The target is an ATP-dependent Lon protease from Methylobacterium, or possibly a single domain of it. The binding site combines a helical stretch carrying histidines and acidic residues, a loop bearing a tryptophan and a phenylalanine, and neighboring strands and loops rich in arginine.

Target sequence: MNQLRLNVDLCDLAPTFRLWRHDIVHEADTAVALAAIAGGCEPSPETLARAPVLQAWRQTTNWFRQTVLAGIVSEHPTLADGLIRTSALRAIAIDLAWARTSTRFYRLGEPDILDAGAR

The binder is a nanobody (VHH) of 122 residues, with this starting sequence: QVQLVESGGGLVQPGGSLRLSCAASGFTFSNTAFGWYRQAPGKQRELVARFVSPDRTNYADSVKGRFTISGDNAKNTVYLQMNSLKPEDTAVYYCNAEDRYYEFPEREGGYWGQGTQVTVSS

Folding the sequences together gives this model.
Amino acid sequence: MNQLRLNVDLCDLAPTFRLWRHDIVHEADTAVALAAIAGGCEPSPETLARAPVLQAWRQTTNWFRQTVLAGIVSEHPTLADGLIRTSALRAIAIDLAWARTSTRFYRLGEPDILDAGAR
Amino acid sequence: QVQLVESGGGLVQPGGSLRLSCAASGFTFSNTAFGWYRQAPGKQRELVARFVSPDRTNYADSVKGRFTISGDNAKNTVYLQMNSLKPEDTAVYYCNAEDRYYEFPEREGGYWGQGTQVTVSS
């Protein structure tokens, strides 16, 4: 029964529930990105060139008990330059060159020195 | 597209009750942390209560046992039931929302309503 769908009604689920379109887009894009990372693929130079830059960044926690990054953003597609807080951190490069959040990749600059001492 | 509108404020005597409402359009409740903050004249804005779906709440020590935050997803509304009101509760009350998927200016802390005045006075 490897190909048996659990429920024929599952094939029709699209008309039986609604997800916010914003949520679906981010979840699907993040699932693809994380699958590639888990398979050993780093984001391409083209992908990173389009990513915003996060400077003086630090880890903190959101109200959902998820780790997020706070930092000074530039080149963000929708936010003005300045201090932001990201969506949940999902992956970070070992060399700290980039991070993937639930919404996008970031190129990382230097971490915040004051908070780096406490981490 | 997203909007927070507070209502239900007013003048009440000490010991009285009020229920504040925050109409929260454009938000997905399971992906949003809602909160009530207040700001008294000459004081900094402070967290009063936070609701994180489905059932987590946090309260400032000064309101524990007197205030209850709740959400009604069907009505897209967050409530603050305020009982045993004291003159110290006099403030403008603000609804706040932080979506888990949105990135936002840290200084602003998500989305804010315009506020509703609560005055507790004899």
């Amino acid at each position: 029964m490897n190909q048996l769908r659990l429920n024929v009604d599952l094939c029709d689920l699209a008309p039986t529930f609604r997800l916010w379109r914003h949520d679906i887009v981010h979840e699907a894009d993040t699932a693809v990105a994380l699958a590639a990372i888990a398979g050993g693929c780093e984001p391409s130079p083209e992908t990173l060139a389009r990513a915003p830059v996060l400077q003086a960044w630090r880890q903190t926690t959101n109200w959902f008990r998820q780790t997020v990054l706070a930092g000074i953003v530039s080149e963000h597609p929708t936010l003005a330059d300045g201090l932001i807080r990201t969506s949940a951190l999902r992956a970070i490069a070992i060399d700290l060159a980039w991070a993937r959040t639930s919404t996008r990749f970031y190129r990382l600059g230097e971490p915040d020195i004051l908070d780096a001492g406490a981490r | 597209q997203v909007q927070l509108v507070e209502s239900g404020g007013g003048l009440v005597q000490p010991g009285g009750s009020l229920r504040l409402s925050c109409a929260a359009s454009g938000f997905t409740f399971s992906n949003t942390a809602f909160g009530w903050y207040r700001q008294a004249p000459g004081k900094q804005r402070e967290l009063v209560a936070r609701f994180v779906s489905p059932d987590r709440t946090n309260y400032a020590d000064s309101v524990k046992g007197r205030f209850t935050i709740s959400g009604d997803n069907a009505k897209n509304t967050v409530y603050l039931q305020m009982n045993s009101l004291k003159p110290e509760d006099t403030a403008v009350y603000y609804c706040n929302a932080e979506d888990r998927y949105y990135e936002f200016p840290e200084r602003e802390g998500g989305y804010w309503g315009q506020g509703t005045q609560v005055t507790v006075s004899s």

Residues are numbered sequentially along each chain, not by an antibody convention. All structures and binding outcomes here are computed rather than measured. Each variant is made from the best design so far and compared with it.

## E103K

In the binder's CDR3, E103 forms a salt bridge with target R104 and hydrogen bonds with target H76, T103 and Y106. Replacing it with lysine decreases predicted affinity. The variant has no reliable pose, but a positive charge beside the target's arginine probably turns attraction into repulsion.

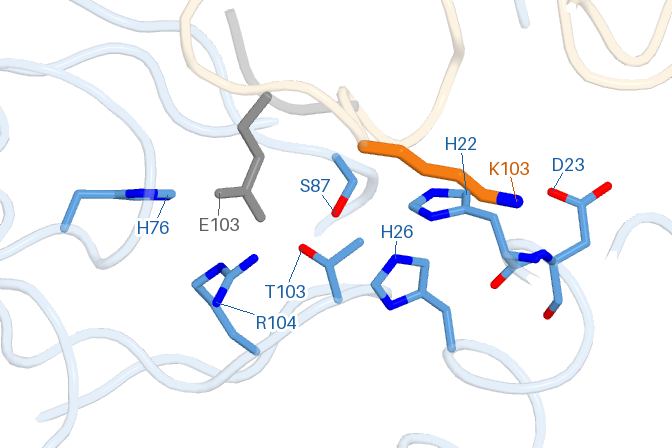
E103K, laid onto the earlier design's pose near target H76, T103 and R104, with the old side chain gray, the new one orange and target residues blue. Here and below, any dashes link polar atoms that lie close in one sampled model; a bond that most other predictions lack is treated as absent in the text.

## V52Y

V52, in CDR2, rests against target F64. With tyrosine here, computed binding goes down. The binder cannot be placed with confidence; a plausible explanation is that the ring needs more room than valine occupies.

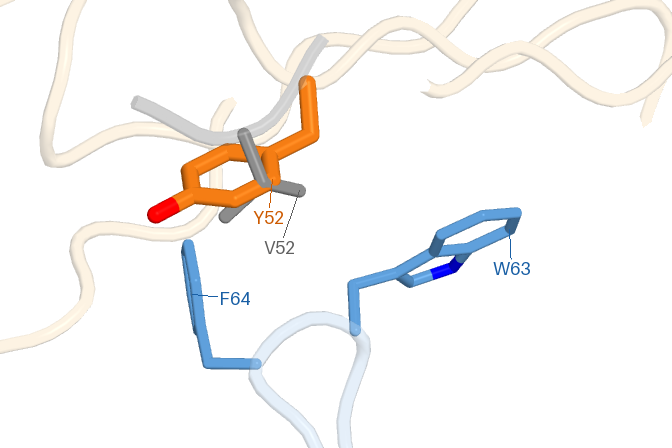
V52Y beside target W63 and F64.

## N31K

N31, in CDR1, hydrogen bonds to target D23. N31K is a much poorer predicted binder, and its pose is uncertain. Although lysine could pair with aspartate in principle, it may be too long to replace this short-range hydrogen bond.

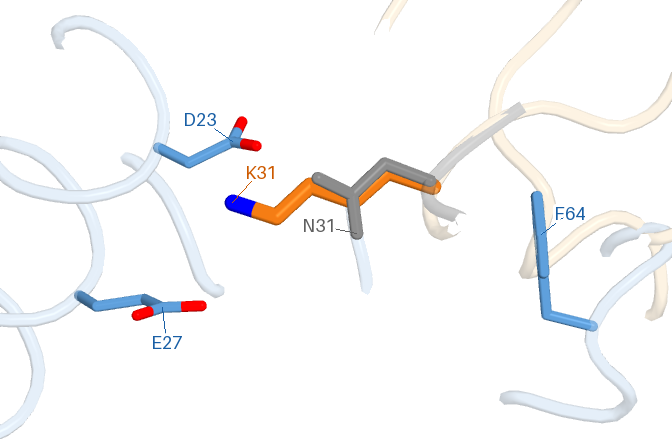
N31K, laid onto the earlier design's pose, with target D23, E27 and F64.

## F27I

F27, also in CDR1, only grazes target W20. Isoleucine leaves predicted affinity essentially unchanged. It makes no consistent contact, and binder T28 loses its packing against W20, suggesting that this edge of the interface contributes little. The substitution is not kept.

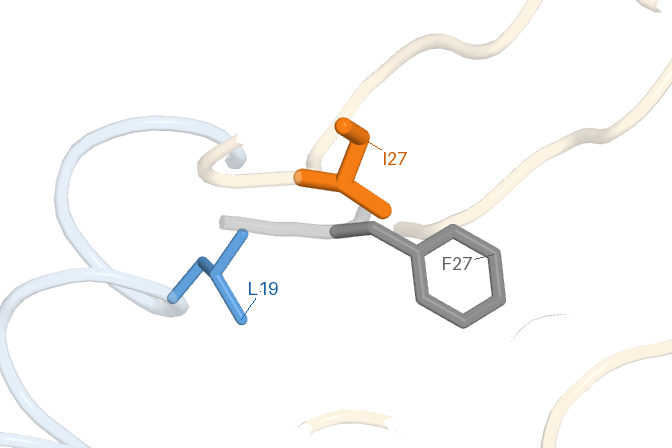
F27I with target L19.

## A33I

The methyl group of A33, in CDR1, lies against target W63 and F64. Predicted binding is much weaker with isoleucine. No dependable pose emerges, but a branched side chain would likely crowd these rings. The starting sequence remains the best design so far.

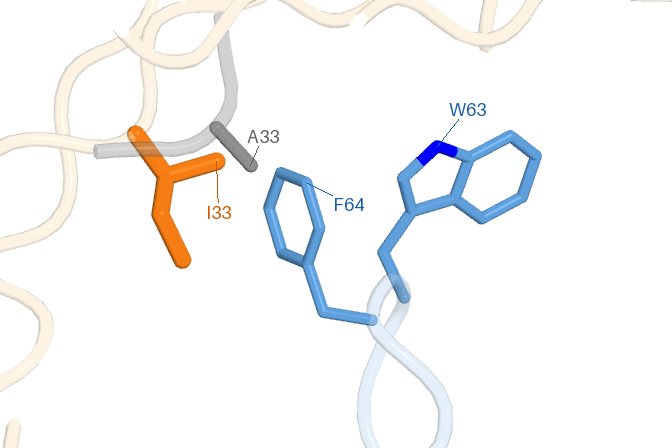
A33I next to target W63 and F64.

## F104Y

In CDR3, binder F104 packs against target R85, and their backbones share a hydrogen bond. On changing it to tyrosine, predicted affinity increases greatly, and F104Y is carried forward.

The backbone bond persists, while the packing against R85 drops away. Nearby, binder Y102 gains a hydrogen bond to target H22, and the backbone of binder Y101 gains one to target T103. Binder E103 trades its hydrogen bond to T103 for packing, and binder T28 leaves target W20. The new hydroxyl has no evident partner, so the benefit may come from a resettling of the loop.

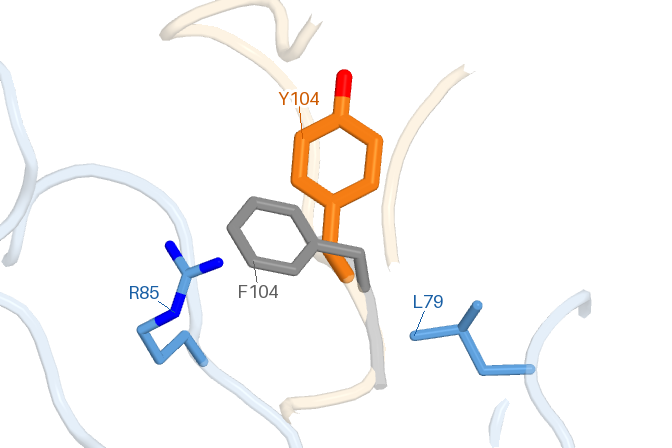
F104Y with target L79 and R85.

## R100L

R100, in CDR3, lies against target F64. Computed binding goes down sharply when it becomes leucine. The leucine still touches F64, but binder V52 loses contact with target W63, and binder Y102 loses its bond to target H22. Hydrophobic contact alone seems insufficient; arginine's charge may interact favorably with the aromatic ring.

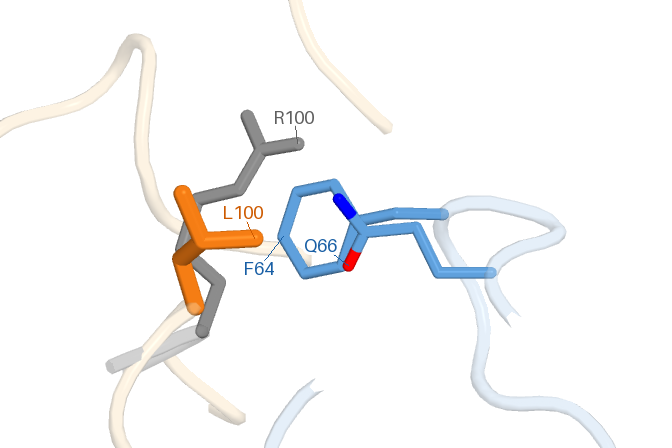
R100L near target F64 and Q66.

## Y102N

Binder Y102 packs against target H22 and H26 and hydrogen bonds to H22. With asparagine, predicted binding is about the same. The smaller residue merely brushes target T86 and S87, and binder P105 loses contact with target L79. The tyrosine's contacts therefore appear dispensable, though it stays in the design.

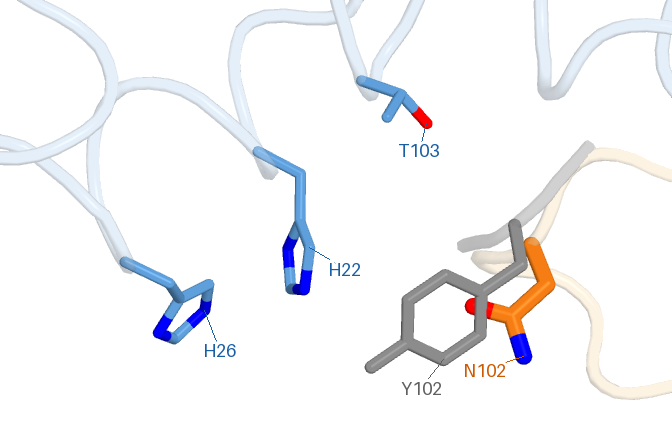
Y102N with target H22, H26 and T103.

## R100K

This variant puts lysine in place of the CDR3 arginine that rests on target F64. Computed binding holds steady, and arginine is retained. Lysine keeps the F64 contact, although binder R56 loses its hydrogen bond to the backbone of target W63. Set beside leucine, the result suggests that a long, positively charged side chain is what matters.

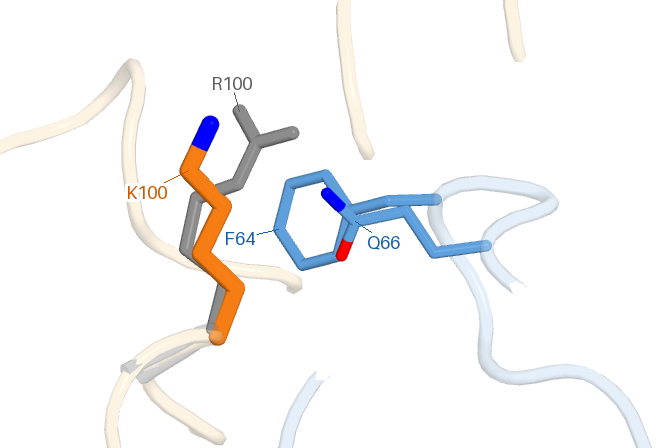
R100K near target F64 and Q66.

## E103S

In the best design so far, binder E103 pairs with target R104, hydrogen bonds to target H76 and Y106, and packs against target T86 and T103. Serine makes predicted binding far weaker. It still reaches T86 and Y106, but the salt bridge and the H76 bond vanish. Binder Y101 also loses target E27, and binder V52 loses target W63. As with lysine, the likely cause is removal of the negative charge.

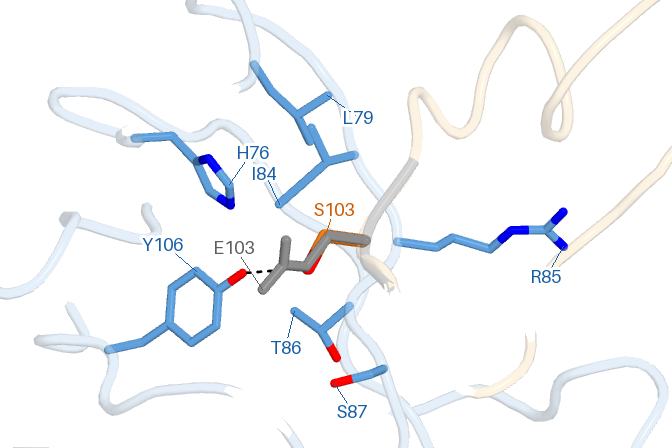
E103S among target H76, T86, S87 and Y106.

## E103D

Aspartate shortens the same glutamate, the partner of target H76, R104 and Y106, by one methylene group. This variant is a better predicted binder, and E103D joins F104Y.

Aspartate keeps all those partners, packs against H76 and adds a hydrogen bond to the backbone of target S87. Binder D99 now bonds to target H22 in place of binder Y102, and binder Y101 gains packing against target H26 and S102. The shorter acid probably fits this polar pocket more snugly, with less flexibility to lose on binding.

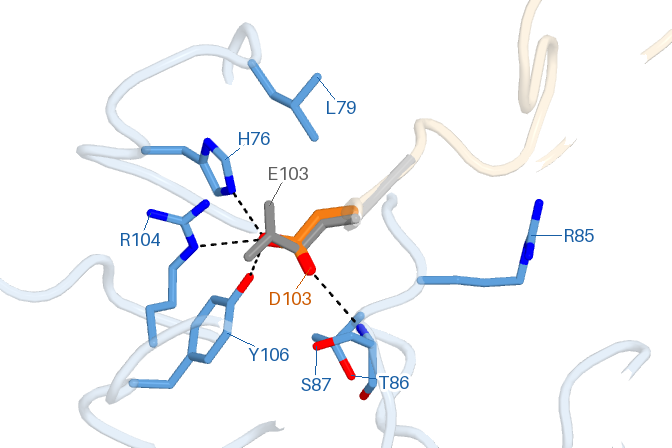
E103D among target H76, T86, S87, R104 and Y106.

## E106I

Binder E106, in CDR3, forms a salt bridge with target R85, packs along target L83, I84 and R85, and bonds to L83 backbone to backbone. Predicted affinity barely moves with isoleucine, which is not adopted. The packing and backbone bond survive, while the salt bridge goes, as do hydrogen bonds from binder D99 and Y101. This position appears to depend more on its backbone and packing than on charge.

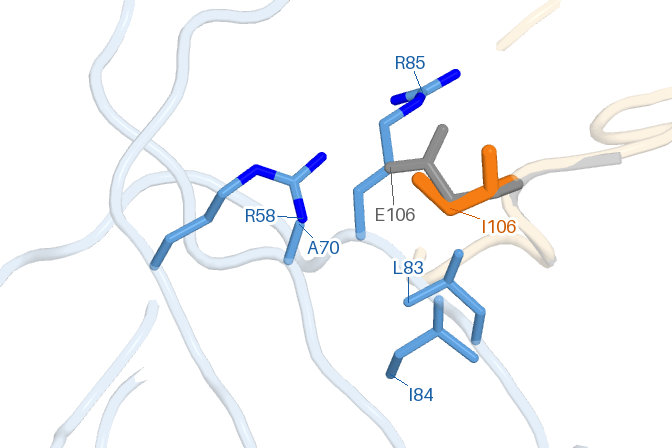
E106I with target R58, L83, I84 and R85.

## R100P

Proline now replaces binder R100, the neighbor of target F64. Predicted affinity decreases. Contact with F64 remains, but hydrogen bonds are lost between binder N31 and target D23, and between binder Y101 and target E27 and T103. Proline lacks the positive charge and may also constrain the loop.

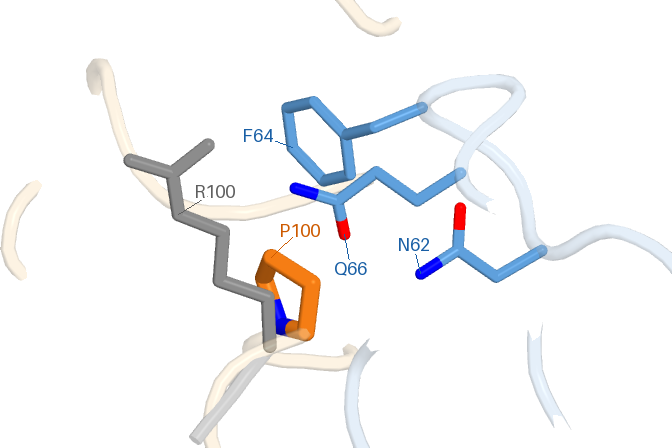
R100P near target N62, F64 and Q66.

## R100Q

Glutamine offers a polar, neutral alternative to the arginine against target F64. The result is a far poorer predicted binder. Glutamine still touches F64 and adds a hydrogen bond to target Q66. Binder D103 gains bonds to target S87 and T103, while binder Y101 loses its backbone bond to T103. These contacts do not explain so large a drop, but missing positive charge is common to leucine, proline and glutamine.

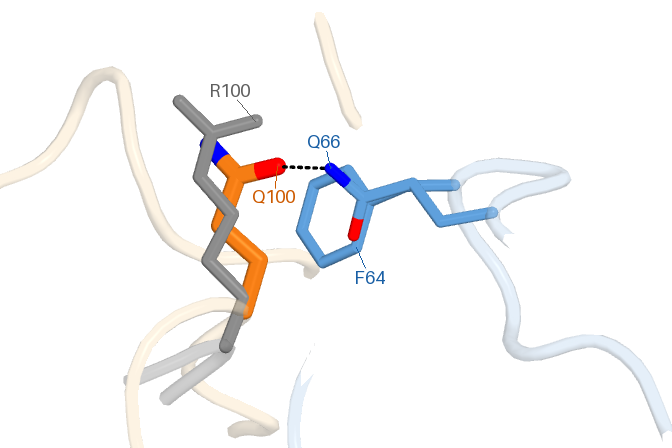
R100Q near target F64 and Q66.

## R50I

R50, in CDR2, packs against target W63. With isoleucine, computed binding goes up, and the substitution is kept. The new residue touches the same tryptophan, so the contacts alone do not account for the gain. A compact hydrophobic group may cover the ring without the cost of partly burying a charge.

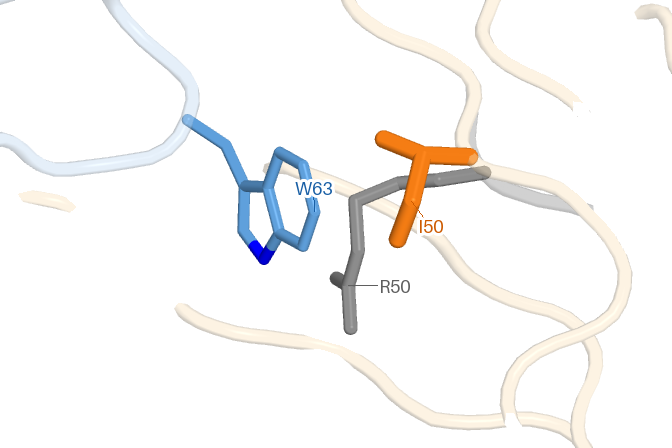
R50I against target W63.

## What the target wants

The best design overall is R50I/E103D/F104Y, a much better predicted binder than the starting nanobody, with a confidently modelled interface.

Final sequence: QVQLVESGGGLVQPGGSLRLSCAASGFTFSNTAFGWYRQAPGKQRELVAIFVSPDRTNYADSVKGRFTISGDNAKNTVYLQMNSLKPEDTAVYYCNAEDRYYDYPEREGGYWGQGTQVTVSS

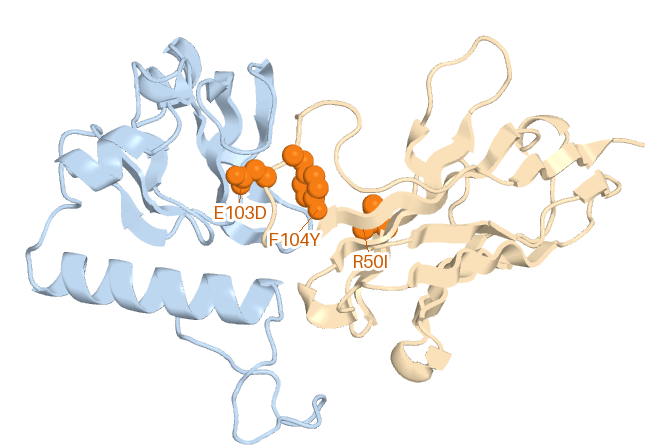
The final complex, with the target pale blue, the binder pale orange and side chains that differ from the start as orange spheres.

The predictions favor an acid at binder position 103, preferably aspartate, in the pocket formed by target H76, S87, R104 and Y106. At binder position 104, they strongly favor tyrosine over phenylalanine. The backbones of binder residues 104 and 106 pair with target R85 and L83.

Around target W63 and F64, the predictions favor small side chains at binder positions 33 and 52, isoleucine over arginine at 50, and a long positive side chain at 100. Facing target D23, asparagine is preferred to lysine at binder position 31. Binder Y101 and E98 contact the target's helix and R85, respectively, but are untested, while binder positions 27, 102 and 106 tolerate the substitutions tried.

The changes to avoid in the binder, according to these predictions, are removing or reversing the charge at 103, neutralizing 100, and adding bulk at 31, 33 or 52.